# Substitutions in a nanobody against a bacterial cold shock domain

The starting design is a nanobody that lays CDR3 across the strands of a bacterial cold shock domain-containing protein, with CDR2 beside a short helix.

Target: MATGTIKKLVGDRGFGFIQTEDGSDIFFHRSQVEGDAFDTLREGQTVSYEKGTDPRRGKPQAEKVSPA

Starting design: QVQLQESGGGLVQAGGSLRLSCAASGSHIGIYSFDWDRQAPGKQRELVATIISDGRTWYADSVKGRFTISRDNAKNTVYLQMNSLKPEDTAVYYCNAFLVLNIDNYLEYWGQGTQVTVSS

The predicted pose of the binder on its target:
Amino acid sequence: MATGTIKKLVGDRGFGFIQTEDGSDIFFHRSQVEGDAFDTLREGQTVSYEKGTDPRRGKPQAEKVSPA
Amino acid sequence: QVQLQESGGGLVQAGGSLRLSCAASGSHIGIYSFDWDRQAPGKQRELVATIISDGRTWYADSVKGRFTISRDNAKNTVYLQMNSLKPEDTAVYYCNAFLVLNIDNYLEYWGQGTQVTVSS
Repeated sequence: MATGTIKKLVGDRGFGFIQTEDGSDIFFHRSQVEGDAFDTLREGQTVSYEKGTDPRRGKPQAEKVSPA
Repeated sequence: QVQLQESGGGLVQAGGSLRLSCAASGSHIGIYSFDWDRQAPGKQRELVATIISDGRTWYADSVKGRFTISRDNAKNTVYLQMNSLKPEDTAVYYCNAFLVLNIDNYLEYWGQGTQVTVSS
């Protein structure tokens, strides 16, 4: 489990990016937001997440995203 | 340069089923995520279902339990199975492909849409 800050939301397509504690950006999709709560999220909000990988794109992605 | 063509729409009675297809060309779809959106006359387009590149799905509450999105990467095609159709499901249904490159850029492609009409 990690903590980060929502840096960008693309609400019309249901994804965003979290700035991690080490300063990098990690992608997340609304399907990974707990409680189907994507629409309640705001840029600048602190969230908890788990670090995962999309094997098709070969890139990190956040999973189990929730308000901290 | 992904080109998308929807098919499978038509007129169906309430309670019936349809399967929409979104055939992709110009690129293999394995790294793309796909949405189905719909737009009824005089209403805003709404996001109905998503399948992301790793196979995870999301559904709007209005269709949850009735619609299923799926993908067949070998056929370069995405599907929307629509069961227990209601007149409120009447809309033009659009397929969208997207690929997130980084925080500042993503690619997005739309099909032309297919009409679904559900009669009472």

Structures are modelled, and every verdict on binding comes from computation rather than measurement. Numbering runs sequentially along each chain, and residues are the nanobody's unless marked as the target's. Each design is built on and compared with the baseline, the best design so far.

## Ile31→Leu/Tyr106→Asp

Problem: Ile31 grazes target Arg56 and Arg57, while Tyr106 packs against target Val10, Arg13 and Phe15. How does Ile31→Leu/Tyr106→Asp fare?

Solution: Predicted affinity falls. Leu31 grazes the same arginines, but Asp106 only brushes target Phe15. A small carboxylate probably cannot replace the ring's broad surface.

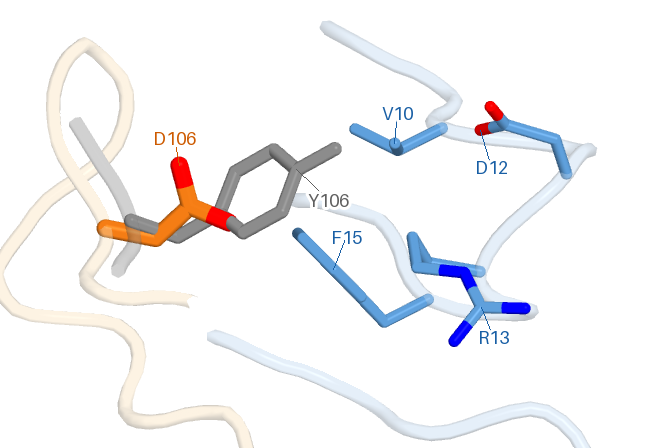
Tyr106→Asp near target Val10, Arg13 and Phe15, with the old side chain gray, the new orange and target residues blue. These views use one predicted model apiece and draw its polar contacts as dashes; some don't hold up in repeat predictions, and the text doesn't count them.

## Ile52→Glu/Arg56→Val

Problem: Ile52 rests on target His29, and Arg56 meets target Gln32 and forms a salt bridge with target Glu63. What follows from Ile52→Glu/Arg56→Val?

Solution: Predicted binding is sharply reduced, and no reliable pose emerges. Charge at a packing position, loss of the arginine, or both may be responsible.

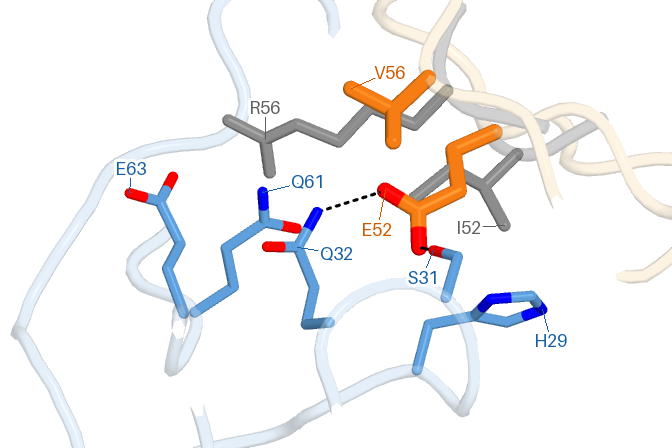
Ile52→Glu/Arg56→Val near target His29, Gln32 and Glu63.

## Ile31→Leu/Glu108→Asp

Problem: Ile31 skims target Arg56 and Arg57, and Glu108 pairs with target Arg13. What does Ile31→Leu/Glu108→Asp do?

Solution: The predicted effect is negative. Leu31 packs against both arginines, but Asp108 holds no steady contact. One methylene shorter, it probably cannot reach target Arg13.

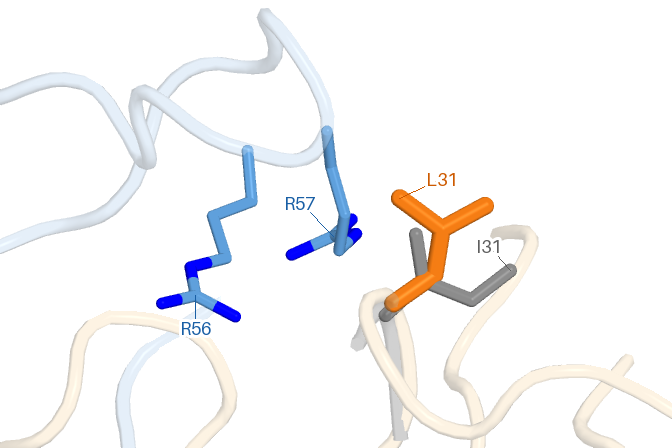
Ile31→Leu beside target Arg56 and Arg57.

## Trp58→Glu/Tyr106→Asp

Problem: Trp58 lies on target Arg30 and Ser31 and hydrogen-bonds to target Asp36. Tyr106 covers target Val10, Arg13 and Phe15. What comes of Trp58→Glu/Tyr106→Asp?

Solution: Predicted affinity falls steeply, leaving the pose uncertain. Two aromatic contacts are removed, and Glu58 might repel target Asp36.

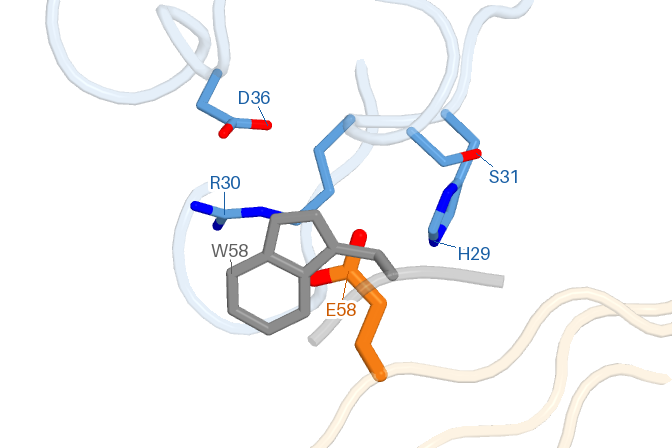
Trp58→Glu near target Arg30, Ser31 and Asp36.

## Arg56→Leu/Tyr106→Met

Problem: Arg56 engages target Gln32 and Glu63, and Tyr106 the patch around target Phe15. How does Arg56→Leu/Tyr106→Met compare?

Solution: The predicted effect is strongly negative, with no dependable placement. Hydrophobicity alone seems not to replace the arginine's polar bonding and the tyrosine's flat ring.

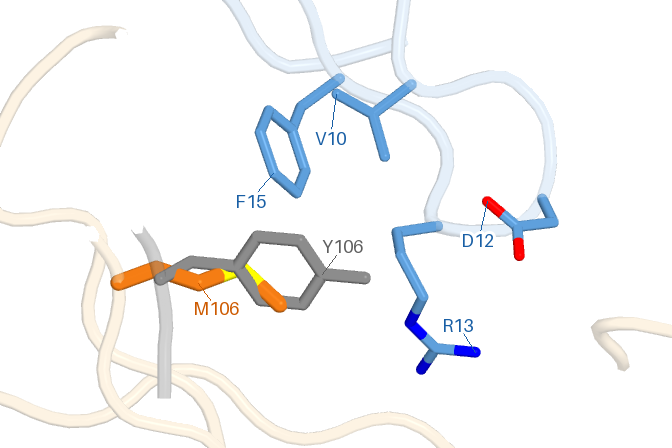
Tyr106→Met near target Val10, Arg13 and Phe15.

## Leu101→Gln/Asn102→Leu

Problem: Leu101 makes a backbone hydrogen bond to target Lys59, and Asn102 brushes target Phe17. What happens with Leu101→Gln/Asn102→Leu?

Solution: Predicted binding is reduced. The hydrogen bond disappears, Leu102 adds no packing, and Tyr106 leaves target Arg13. These changes suggest a shifted CDR3.

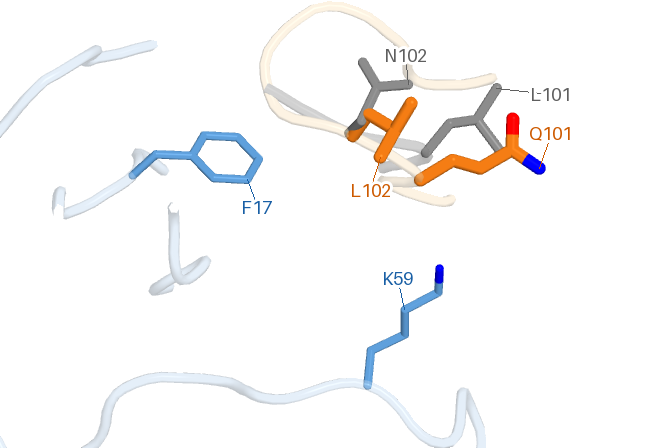
Leu101→Gln/Asn102→Leu beside target Phe17 and Lys59.

## Asp54→Leu/Tyr106→Leu

Problem: Asp54 hydrogen-bonds to target Gln61, and Tyr106 spans target Val10, Arg13 and Phe15. Where does Asp54→Leu/Tyr106→Leu lead?

Solution: Predicted affinity falls. Leu54 packs against target Asp54, Pro55 and Gln61 without the hydrogen bond, while Leu106 keeps only target Phe15. Salt bridges from Asp37 and Arg56 also vanish, so the losses probably outweigh the new packing.

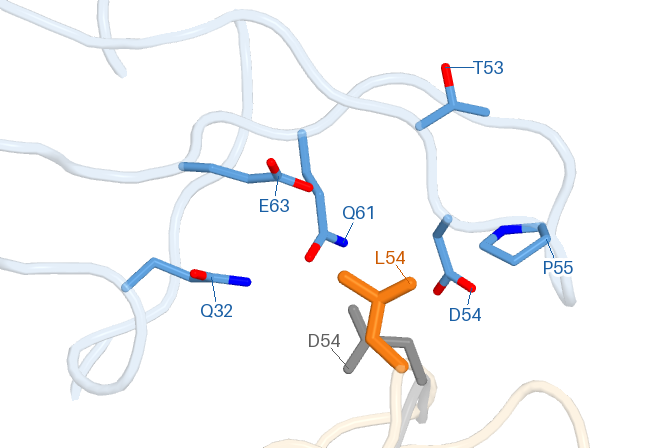
Asp54→Leu near target Asp54, Pro55 and Gln61.

## Gly30→Asn/Ile31→Leu

Problem: Gly30 and Ile31 lightly touch target Arg56, and Ile31 also skims target Arg57. What results from Gly30→Asn/Ile31→Leu?

Solution: Predicted affinity rises, making this the baseline. Asn30 stays peripheral, while Leu31 packs against target Arg56, perhaps fitting its aliphatic stem better. Neither substitution is tested alone.

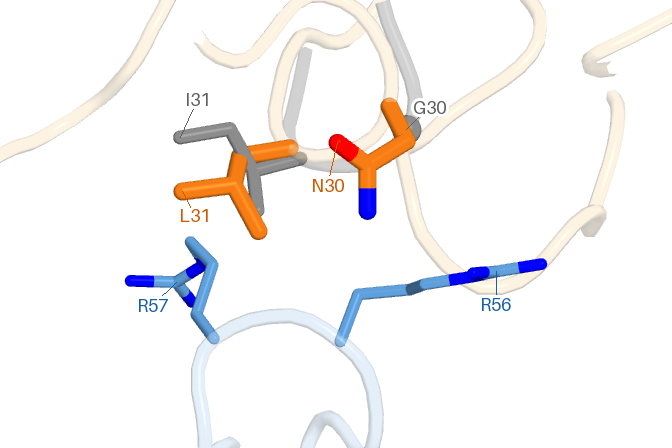
Gly30→Asn/Ile31→Leu beside target Arg56 and Arg57.

## Thr57→Gln/Val100→Trp

Problem: Thr57 grazes target Ser31. Val100 sits among target Phe15, Phe17 and Phe27, its backbone bonded to target Arg57. How does Thr57→Gln/Val100→Trp perform?

Solution: The predicted effect is negative. Gln57 remains marginal, and Trp100 gains packing on target Arg57 and Lys59 but loses target Phe15. The indole may be too bulky for this aromatic cluster.

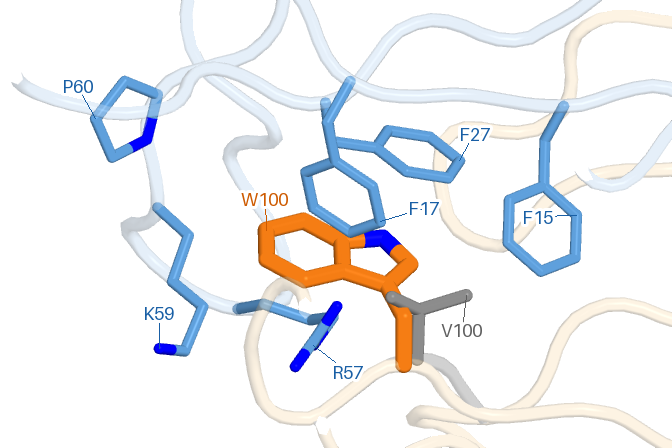
Val100→Trp among target Phe15, Phe17, Phe27, Arg57 and Lys59.

## Arg56→Gln/Asp104→Glu

Problem: Arg56 contacts target Gln32 and pairs with target Glu63, while Asp104 brushes target Lys8. What does Arg56→Gln/Asp104→Glu bring?

Solution: Predicted binding is reduced. Gln56 hydrogen-bonds to target Gln32 but gives up the salt bridge, a plausible cost that the still peripheral Glu104 does not repay.

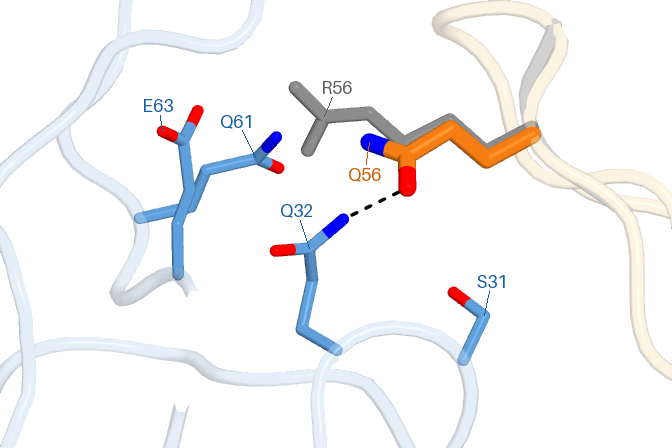
Arg56→Gln near target Gln32 and Glu63.

## Asp54→Tyr/Asn102→Ser

Problem: Asp54 touches target Pro55 and hydrogen-bonds to target Gln61. Asn102 skims target Phe17. What is the effect of Asp54→Tyr/Asn102→Ser?

Solution: Predicted binding is improved, and both substitutions join the baseline. Tyr54 packs against target Asp54, Pro55 and Gln61 and keeps the hydrogen bond, while Ser102 stays marginal. Arg56 trades its salt bridge for hydrogen bonds to target Ser31. Combining a ring with a polar tip may help, as may removing an acid near target Asp54.

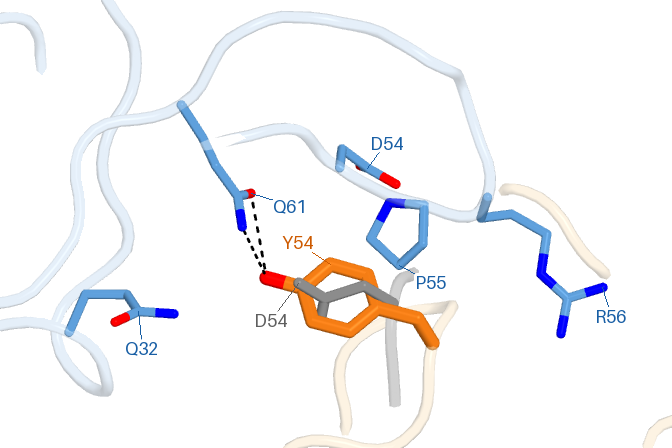
Asp54→Tyr near target Asp54, Pro55 and Gln61.

## Thr57→Ile/Asn105→Asp

Problem: Thr57 lightly touches target Ser31, and Asn105 has no lasting contact. How does Thr57→Ile/Asn105→Asp turn out?

Solution: Predicted affinity falls. Neither new residue gains a contact, though packing elsewhere loosens, including Tyr106 on target Val10. The contacts offer no clear cause.

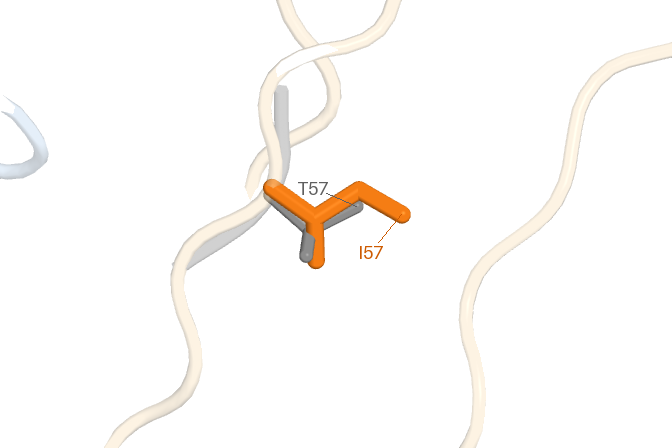
Thr57→Ile, with no target residue close enough to draw.

## Tyr54→Asn/Leu99→Ser

Problem: Tyr54 covers target Asp54, Pro55 and Gln61, and Leu99 leans on target Arg57. What follows from Tyr54→Asn/Leu99→Ser?

Solution: Predicted binding is greatly reduced. Asn54 retains only target Pro55, and Ser99 hardly reaches target Arg57. Shrinking both side chains probably leaves this target loop poorly covered.

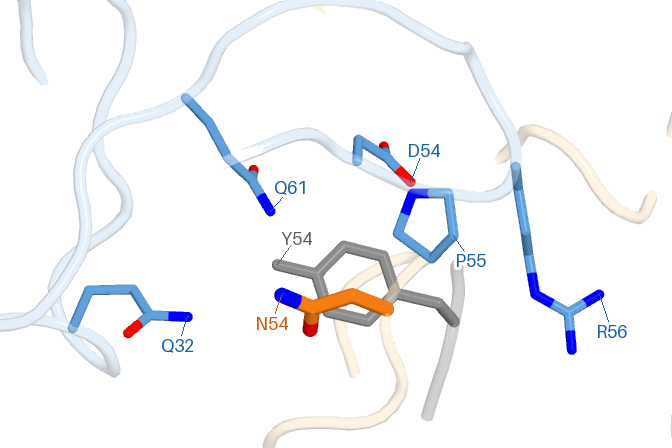
Tyr54→Asn near target Asp54, Pro55 and Gln61.

## Leu31→Asp/Leu101→Tyr

Problem: Leu31 rests on target Arg56, and the Leu101 backbone bonds to target Lys59. What does Leu31→Asp/Leu101→Tyr do?

Solution: The predicted effect is negative. Asp31 packs against target Arg57 without a salt bridge. Tyr101, like Gln101 earlier, loses the backbone bond, suggesting that leucine helps position CDR3.

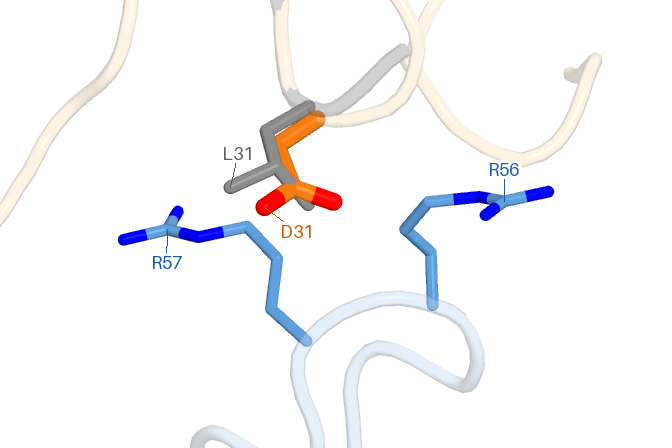
Leu31→Asp beside target Arg56 and Arg57.

## Ile52→Leu/Thr57→Ile

Problem: Ile52 lies against target His29, and Thr57 brushes target Ser31. How does Ile52→Leu/Thr57→Ile fare?

Solution: Predicted affinity rises, and this becomes the baseline. Both positions keep the same partners, so the contacts do not explain the gain. Leucine may fit the histidine better, but its contribution is not isolated.

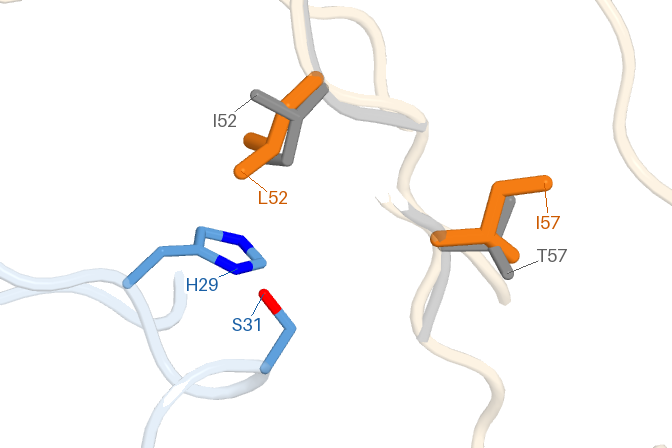
Ile52→Leu/Thr57→Ile near target His29 and Ser31.

## Ser53→Leu/Arg56→Trp

Problem: Ser53 touches target Arg56. The nanobody's Arg56 hydrogen-bonds to target Ser31 and packs against target Gln32. What comes of Ser53→Leu/Arg56→Trp?

Solution: Predicted affinity falls sharply. Leu53 keeps its neighbor, but Trp56 packs against target Gln32 and Glu63 without bonding to target Ser31. Tyr54 also leaves target Gln61 and Trp58 loses its hydrogen bond, suggesting that the added bulk disrupts CDR2's polar network.

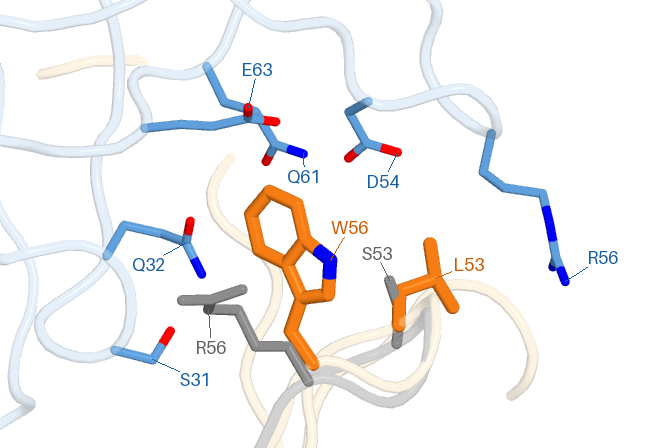
Ser53→Leu/Arg56→Trp near target Ser31, Gln32, Arg56 and Glu63.

## What this target wants

The best design carries Gly30→Asn/Ile31→Leu/Ile52→Leu/Asp54→Tyr/Thr57→Ile/Asn102→Ser. Its predicted binding is greatly improved over the start, and its interface is modelled with confidence.

Final design: QVQLQESGGGLVQAGGSLRLSCAASGSHINLYSFDWDRQAPGKQRELVATILSYGRIWYADSVKGRFTISRDNAKNTVYLQMNSLKPEDTAVYYCNAFLVLSIDNYLEYWGQGTQVTVSS

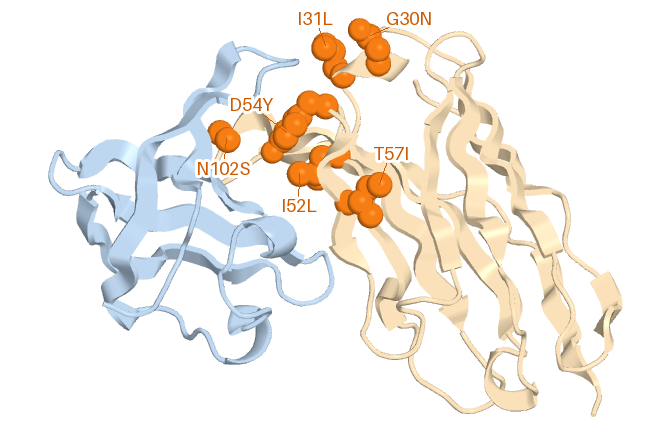
The final complex, with the target pale blue, the nanobody pale orange and side chains that differ from the start as orange spheres.

In CDR3, the predictions favor compact Val100 among the target's phenylalanines, aromatic Tyr106 over target Val10 and Phe15, and leucines at 99 and 101. Phe98 and Ile103, never varied, extend this packing. Target Arg13 is met by Asp35, Asp37 and Glu108, the last apparently needing its full length.

In CDR2, they favor aliphatic Leu52 on target His29, Tyr54 for packing and hydrogen bonding, Arg56 for polar contacts around target Ser31, and Trp58 against the helix. CDR1 adds Leu31 against target Arg56 and Arg57.

Every substitution comes paired, so individual preferences remain inferences. Still, the predictions argue against placing acids at packing positions, enlarging Val100, shrinking the aromatics or replacing the nanobody's Arg56.